Side-chain changes in a nanobody against an Actinomycetota protein

The target is a pyridoxamine 5'-phosphate oxidase N-terminal domain-containing protein from Actinomycetota.

Target sequence: MAIADEQFISFTTFRRSGEAVATPTWVVAVSDGRVGFWTAMDTGKTKRLAHTPRVLLQPSDRRGKVKDSTTPVEGTAEMVRSGALFDEVQGRVREKYGFMTKVTKVLSTLGPQGRKGLTYADTVVLVRLAEQAG

Starting nanobody, numbered sequentially along the chain: QLQLVESGGGLVQAGGSMRLSCAASGTISDYVVGWHRQAPGKQRELVAKIFRDRTDYDDSVKGRFTISRDNTKNTVYLQMNSLKVEDTAVYYCAAEPESMPGALYWGQGTQVTVSS

In silico complex, binder last:
Amino acid sequence: MAIADEQFISFTTFRRSGEAVATPTWVVAVSDGRVGFWTAMDTGKTKRLAHTPRVLLQPSDRRGKVKDSTTPVEGTAEMVRSGALFDEVQGRVREKYGFMTKVTKVLSTLGPQGRKGLTYADTVVLVRLAEQAG
Amino acid sequence: QLQLVESGGGLVQAGGSMRLSCAASGTISDYVVGWHRQAPGKQRELVAKIFRDRTDYDDSVKGRFTISRDNTKNTVYLQMNSLKVEDTAVYYCAAEPESMPGALYWGQGTQVTVSS
Repeated sequence: MAIADEQFISFTTFRRSGEAVATPTWVVAVSDGRVGFWTAMDTGKTKRLAHTPRVLLQPSDRRGKVKDSTTPVEGTAEMVRSGALFDEVQGRVREKYGFMTKVTKVLSTLGPQGRKGLTYADTVVLVRLAEQAG
Repeated sequence: QLQLVESGGGLVQAGGSMRLSCAASGTISDYVVGWHRQAPGKQRELVAKIFRDRTDYDDSVKGRFTISRDNTKNTVYLQMNSLKVEDTAVYYCAAEPESMPGALYWGQGTQVTVSS
């Protein structure tokens, strides 16, 4: 039931206006008690996190449909692009999900220039979850 | 949930132009989006892809095809100019969340037929 045990989460970030934007992401446990996932800098979610670190996480399917009878968990996100926690999350994501990239074609690596210009996992998001309201 | 619907295919004379659209049901700014095509008897192949401000093209279409994106309409376009008979194929839109490699989503496809 823990967020880190889910295969997929709906990860919500906020525009300056307060508008919520939810995207599906992977999730792993982090040794410091947070949860984390990898992403690319200069995406919608990382731009929103740069000004608003409040997030919501909710269990979902791979397309981001939230699971019945669940509620969002609030958290506070930060982004790291190097260092021990970056390396830890990169490793944990590859361990938990690496088989998915081996058995399916991926747009991030397809095409003649796929290996040369499209390395998307250059950023790690770390999220400290708030205690759930009971 | 992201759903993709292609449109704009049809019959066109060689040397002509056609624009395909891929309408997404939600925000696409966090997705790698690509156009693939499958000609009769051939394997499906990537034609063009776009992520943020970066585009990539198969050599067979460089200079003739342009991929673009309108994030306010959640739509990706493929402008096809100087069409050749060998461009005849079913064209598929595909999307992948940039953070979840391997979670590729496909549209239903649209037929493009180039006659000589």

Every structure and binding outcome here comes from computation, not measurement.

1. Problem: Would dropping Glu98→Ile/Tyr105→Glu mean missing a better binder? In the starting design, the first baseline, CDR3 Glu98 hydrogen-bonds to target Thr39 and Ala40 and forms a salt bridge with Lys45. Binder Tyr105 rests against target Arg63. Solution: No, predicted binding is about the same, and the baseline stays. Ile98 trades those polar bonds for contact with target Tyr120, while Glu105 pairs with target Arg62 and Arg63. Gains at one position may offset losses at the other.

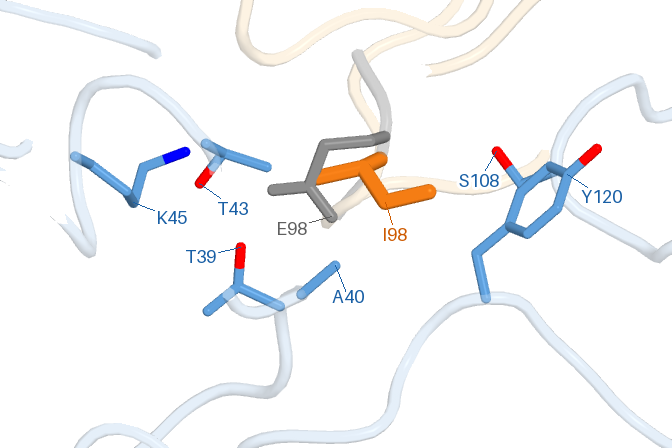
Glu98→Ile, with the old side chain gray, the new one orange, and target residues including Thr39, Lys45 and Tyr120 blue. In every panel, a dashed line is a polar contact in that particular model; the text goes by what most predictions agree on, which may be fewer bonds.

2. Problem: Does binding get worse or better with Lys49→Thr/Glu98→Gln? CDR2 Lys49 hydrogen-bonds to the backbone of target Leu107, and binder Glu98 pairs with target Lys45. Solution: Far worse, by prediction. The variant has no reliably modelled pose, so its contacts cannot be read. Neutral glutamine cannot form a salt bridge and threonine has less reach than lysine, so either change could contribute.

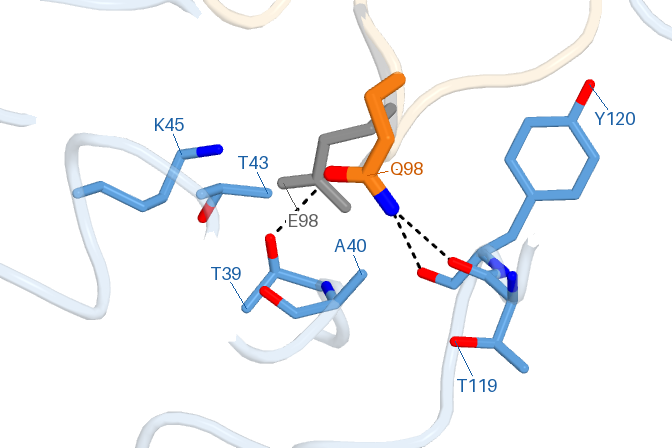
Glu98→Gln with target Thr39, Ala40, Thr43 and Lys45.

3. Problem: What happens to binding with Arg52→Ile/Asp56→Glu? In CDR2, Arg52 bonds to the backbone of target Met41 and lies against Asp42, while binder Asp56 only grazes the target around Leu110. Solution: Predicted binding improves, and this variant becomes the baseline. Ile52 keeps the Asp42 contact, and the longer Glu56 settles against Leu110. In CDR1, Thr27, Asp30 and Tyr31 gain contacts with target Arg15, Gly44 and Thr23, respectively. Better seating of the loops may explain the gain, though neither change is isolated.

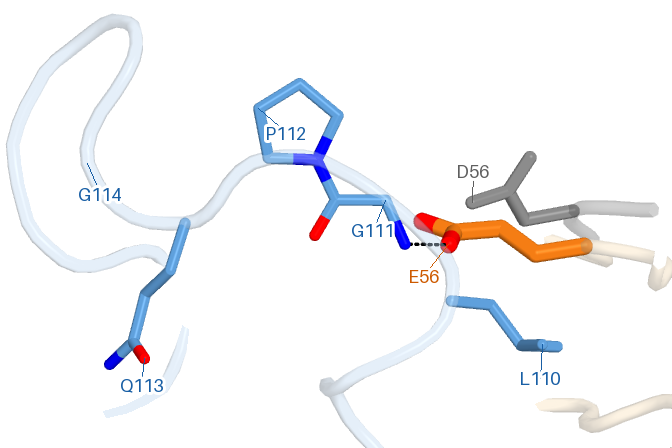
Asp56→Glu with the target stretch from Leu110 to Gly114.

4. Problem: Predict the consequence of Tyr31→Phe for target engagement. This CDR1 tyrosine leans on target Thr23. Solution: Weaker engagement is expected. Phe31 only brushes Thr23. Since the two side chains differ by just a hydroxyl, that group may help position the ring or suit its exposure to water.

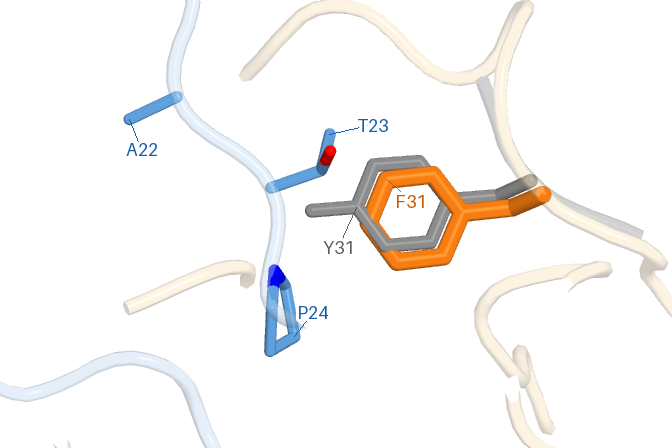
Tyr31→Phe with target Ala22, Thr23 and Pro24.

5. Problem: Assess the effect of Phe51→Gln/Pro97→Met on binding. CDR2 Phe51 sits against target Ala40, Thr43 and Tyr120, and CDR3 Pro97 against target Pro24. Solution: Predicted binding suffers. Gln51 makes only glancing contacts. Met97 reaches target Thr23 as well as Pro24, while binder Tyr31 loses its hold on Thr23. Lost aromatic packing is a plausible cause, as is the loss of proline's rigidity.

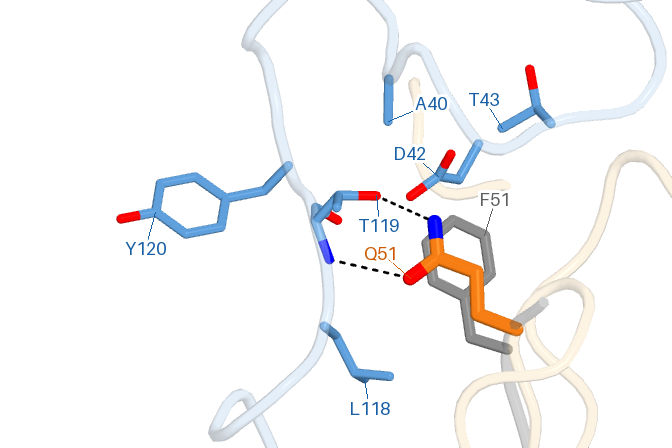
Phe51→Gln with target Ala40, Thr43 and Tyr120.

6. Problem: Would leaving out Tyr31→Phe/Gly102→Asn mean overlooking a better binder? Binder Tyr31 contacts target Thr23, and CDR3 Gly102 skims target Arg62. Solution: No, leave it out; predicted binding declines. Phe31 keeps the Thr23 contact this time, Asn102 hardly engages the target, and binder Glu96 parts from target Leu107. Tyr31→Phe is unfavorable alone and may account for the decline, but Thr23 packing cannot be the whole explanation.

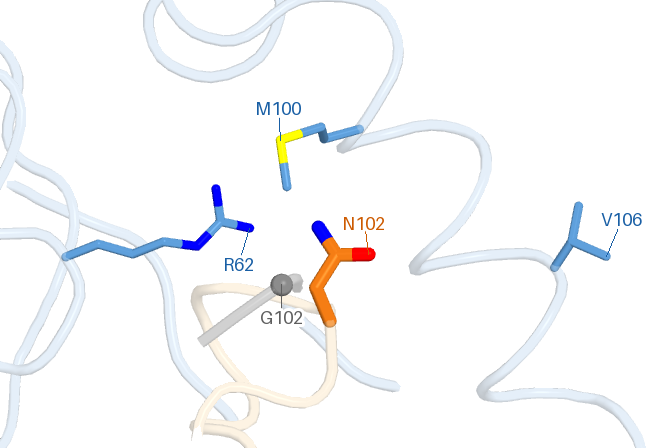
Gly102→Asn with target Arg62, Met100 and Val106.

7. Problem: Is binding better or worse with Ile52→Asp/Pro101→His? Binder Ile52 touches target Asp42, and CDR3 Pro101 nestles against target Trp26, Val103 and Thr104. Solution: Much worse, as modelled. The binder shifts, with Asp52 pairing with target Lys47 and His101 meeting target Trp26 and Thr101. A carboxylate may be unwelcome beside Asp42, and histidine may fit a largely nonpolar patch less well than proline.

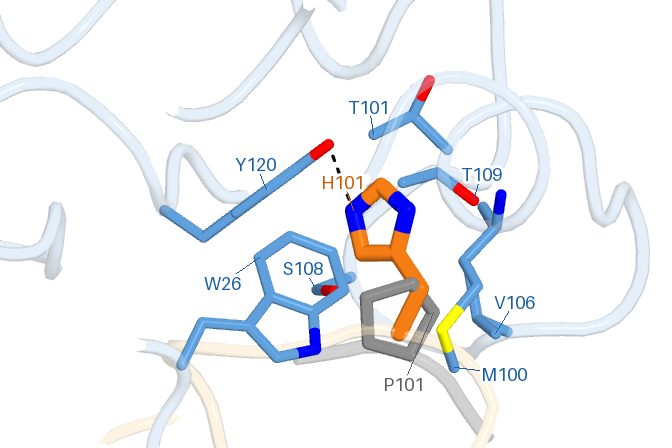
Pro101→His with target Trp26, Met100 and Thr101.

8. Problem: What becomes of binding with Ser29→Asp/Glu98→Asp? CDR1 Ser29 shares a backbone hydrogen bond with target Gly44. Binder Glu98 contacts target Thr39, Ala40, Thr43, Lys45 and Tyr120. Solution: It is predicted to improve, and both changes enter the baseline. In a shifted pose, Asp29 keeps the backbone bond and adds a salt bridge to target Arg48. Asp98 retains the Lys45 pairing and hydrogen-bonds to Thr39 and Thr43. The added negative charge plausibly suits this basic helix, although the shorter acid at 98 may also contribute.

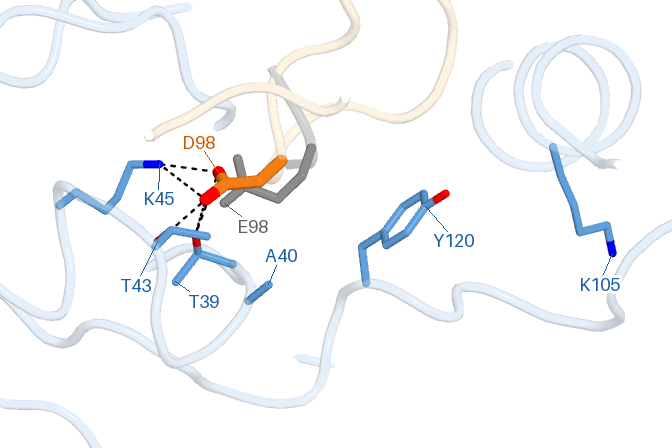
Glu98→Asp with target Thr39, Thr43 and Lys45.

9. Problem: Predict how Asp30→Glu/Ser99→Met affects engagement. Binder Asp30 bonds to the backbone of target Gly44 and Lys45 and forms salt bridges with Lys45 and Arg48. CDR3 Ser99 touches target Thr25 and Thr39, and its backbone bonds to target Trp38. Solution: Far weaker engagement is expected. Glu30 keeps the same partners and Met99 extends to target Tyr120 and Ala121, but the pose moves, separating binder Asp29 from Gly44 and binder Tyr31 from target Thr23. Extra length at either position may unseat CDR1.

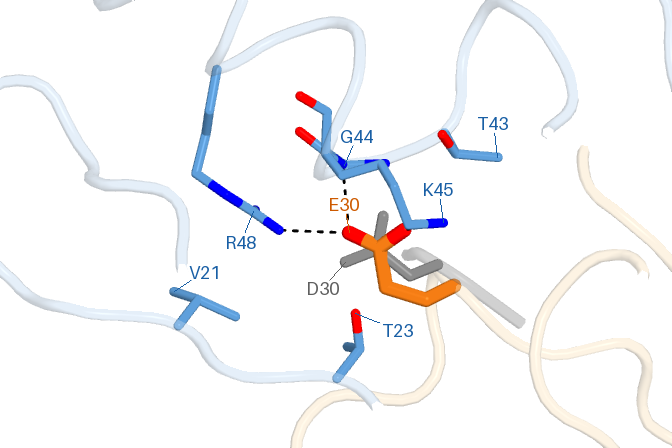
Asp30→Glu with target Thr23, Gly44, Lys45 and Arg48.

10. Problem: Assess what Glu96→Gln/Ser99→Ile does to binding. CDR3 Glu96 now only grazes target Ser108 and Tyr120, while binder Ser99 meets target Thr25, Trp38 and Thr39. Solution: Predicted binding is stable, and the baseline stays. Gln96 finds no lasting partner. Ile99 lies against target Thr25, Trp26, Trp38 and Thr39 but lacks serine's backbone bond, and binder Asp98 loses its bond to target Thr43. Added packing may balance the lost hydrogen bonds.

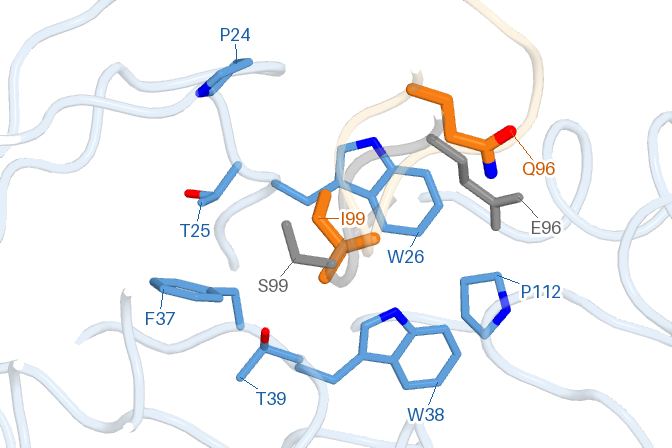
Glu96→Gln/Ser99→Ile with target Thr25, Trp26, Trp38 and Thr39.

11. Problem: Would dropping Ala103→Ile mean missing a better binder? This CDR3 alanine has no consistent contact with the target. Solution: Yes, keep it; it is predicted to bind better and joins the baseline. Ile103 lightly brushes target Phe8 and Met100. A larger nonpolar side chain may suit these hydrophobic neighbors, but such faint contacts do not fully explain the gain.

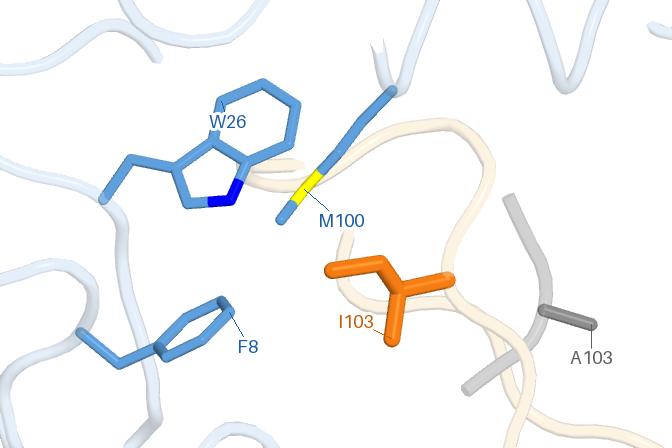
Ala103→Ile with target Phe8, Trp26 and Met100, the old binder overlaid on the new pose.

12. Problem: Does Pro97→Arg make binding worse or better? Binder Pro97 now sits at the edge of contact with target Pro24. Solution: Far worse, by prediction. Arg97 presses against target Thr23 and Pro24, the pose moves, and binder Asp29 and Asp30 lose contacts with target Gly44. Asp30 also leaves Thr23. As in the methionine variant, a long side chain here seems to compete with CDR1 for space.

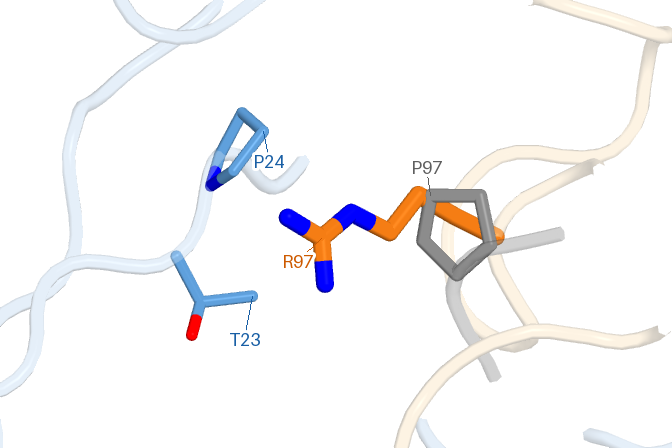
Pro97→Arg with target Thr23 and Pro24.

13. Problem: What happens to binding with Asp30→Asn/Ser99→Phe? Binder Asp30 pairs with target Lys45 and Arg48, and binder Ser99 contacts target Trp38 and Thr39. Solution: Predicted binding gets much weaker. No dependable pose emerges, leaving no contacts to interpret. Asparagine removes the charge behind those salt bridges, and phenylalanine may be too bulky beside the target strand.

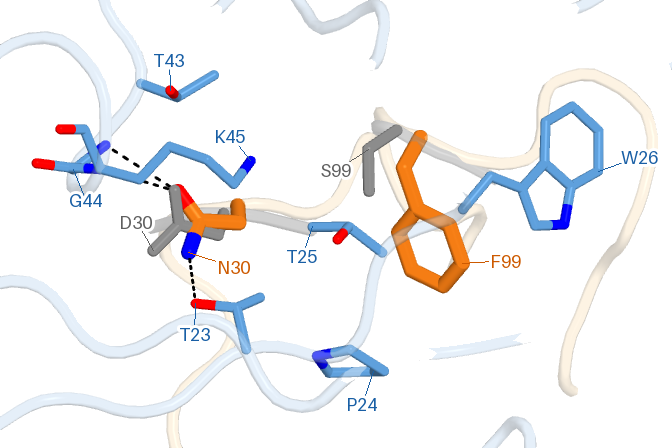
Asp30→Asn/Ser99→Phe with target Thr23, Trp26, Gly44 and Lys45.

14. Problem: Predict the consequence of Glu56→Gln/Gly102→Tyr for engagement. Binder Glu56 no longer has a stable target partner, and binder Gly102 just skims target Thr104. Solution: Weaker engagement is expected. Gln56 remains unengaged, while Tyr102 gains contact with target Met100. The contacts do not explain the decline; CDR3 may need glycine's backbone freedom here.

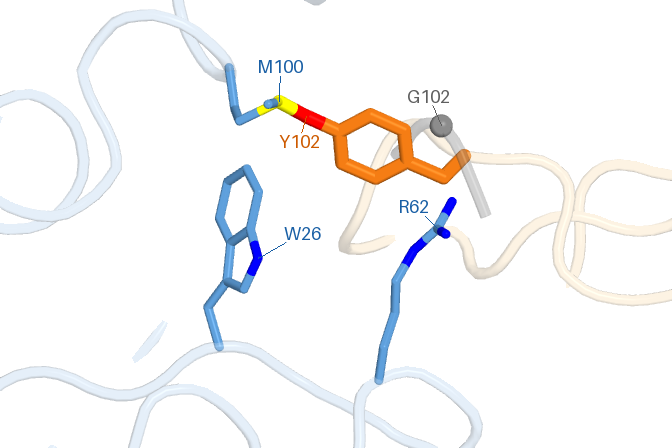
Gly102→Tyr with target Trp26, Arg62 and Met100, the old binder overlaid on the new pose.

15. Problem: Assess the effect of Asp98→Glu/Ser99→Asn on binding. Binder Asp98 bonds to target Thr39, Ala40 and Lys45, and binder Ser99 to target Trp38. Solution: Predicted binding holds steady, so the baseline is retained. Although the pose shifts, Glu98 keeps those partners, and Asn99 adds hydrogen bonds to target Thr25 and the Trp38 backbone. Either acid appears workable at 98, and the new bonds may merely repay the cost of displacing water.

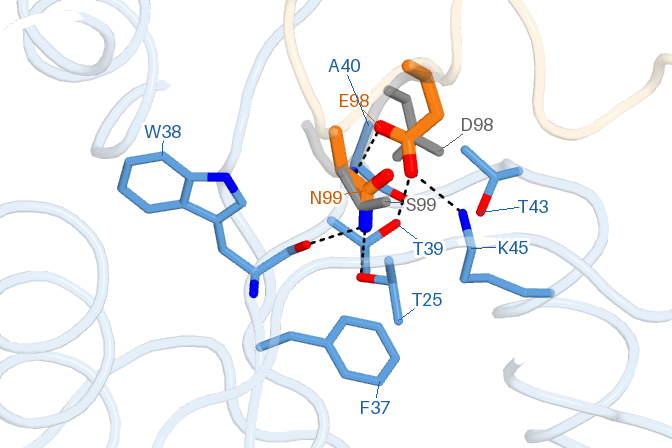
Asp98→Glu/Ser99→Asn with target Thr25, Trp38, Thr39 and Lys45.

16. Problem: Would setting aside Asp29→Arg/Ile52→Tyr mean passing over a better binder? Binder Asp29 engages target Gly44 and Arg48, and binder Ile52 rests on target Asp42. Solution: No, set it aside; predicted binding falls sharply. Arg29 loses the salt bridge and lies near target Arg15. Tyr52 reaches target Thr43 and Gly44, while binder Asp30 loses its packing. Repulsion between the arginines and crowding by tyrosine are both plausible causes.

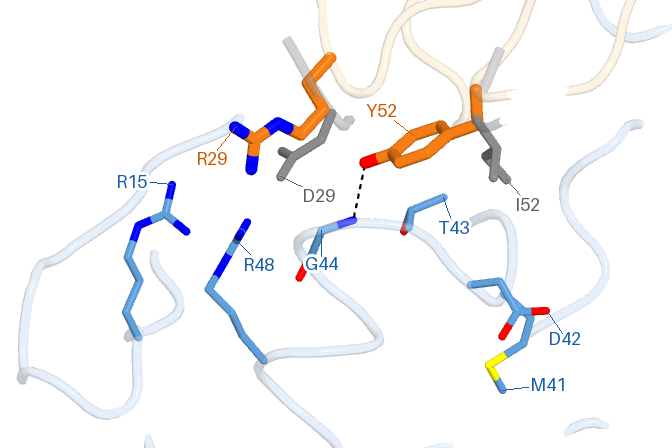
Asp29→Arg/Ile52→Tyr with target Arg15, Asp42, Gly44 and Arg48.

17. Problem: Is binding worse or better with Asp30→Phe? Binder Asp30 touches target Thr23, bonds to the Gly44 and Lys45 backbone, and pairs with Lys45 and Arg48. Solution: Much worse, as modelled. Phe30 lies against target Thr23, Pro24 and Thr43 without any of those polar bonds, and binder Asp29 loses its backbone bond to Gly44. Nonpolar contact apparently cannot replace a carboxylate at the start of this positively charged helix.

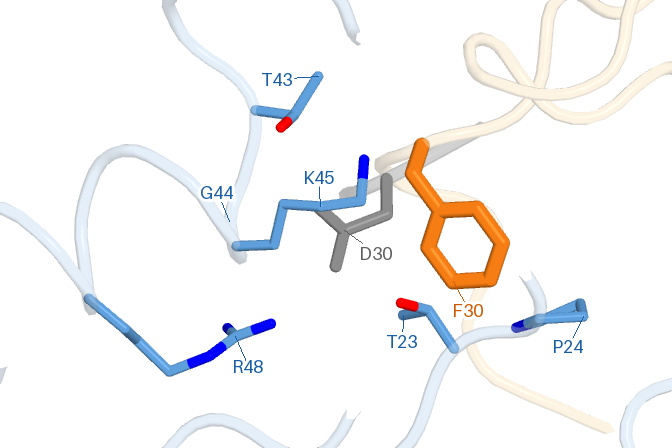
Asp30→Phe with target Thr23, Gly44, Lys45 and Arg48.

The best design carries Ser29→Asp/Arg52→Ile/Asp56→Glu/Glu98→Asp/Ala103→Ile. Its interface is confidently modelled, and it is predicted to bind far better than the starting nanobody.

Final sequence: QLQLVESGGGLVQAGGSMRLSCAASGTIDDYVVGWHRQAPGKQRELVAKIFIDRTEYDDSVKGRFTISRDNTKNTVYLQMNSLKVEDTAVYYCAAEPDSMPGILYWGQGTQVTVSS

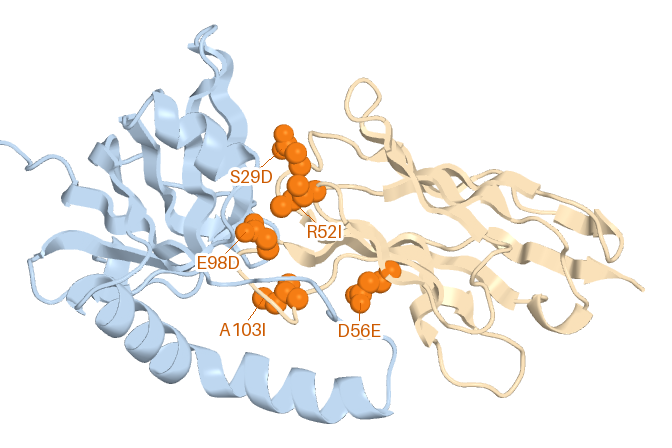
The whole final complex, with the target pale blue, the binder pale orange and side chains that differ from the start as orange spheres.

The predictions favor short acidic side chains facing the target helix that holds Gly44, Lys45 and Arg48. Binder Asp30 has the clearest support, since every variant replacing it fares far worse, and Asp29 adds another salt bridge beside it. At binder position 98, either aspartate or glutamate connects target Thr39 and Lys45.

Around these charges, the favored design packs binder Phe51 and Val32 against target Tyr120, and binder Ile52 against target Asp42. In CDR3, Ser99 bonds through its backbone to target Trp38, with isoleucine and asparagine tolerated in paired changes. Binder Met100, never varied, covers target Phe8 and Pro24 through Trp26. Binder Pro101 also meets Trp26, and binder Tyr105 engages target Arg62 and Arg63. Single changes favor tyrosine over phenylalanine at binder position 31, and isoleucine over alanine at 103.

The predictions argue against a long side chain at binder position 97 or a bulky nonpolar one at 30. Less certainly, because the changes come in pairs, they also disfavor a positive charge at 29, loss of the ring at 51, aspartate or tyrosine at 52, and replacement of Pro101 or Gly102. Above all, they disfavor new contacts that come at the cost of CDR1's fit against the basic helix.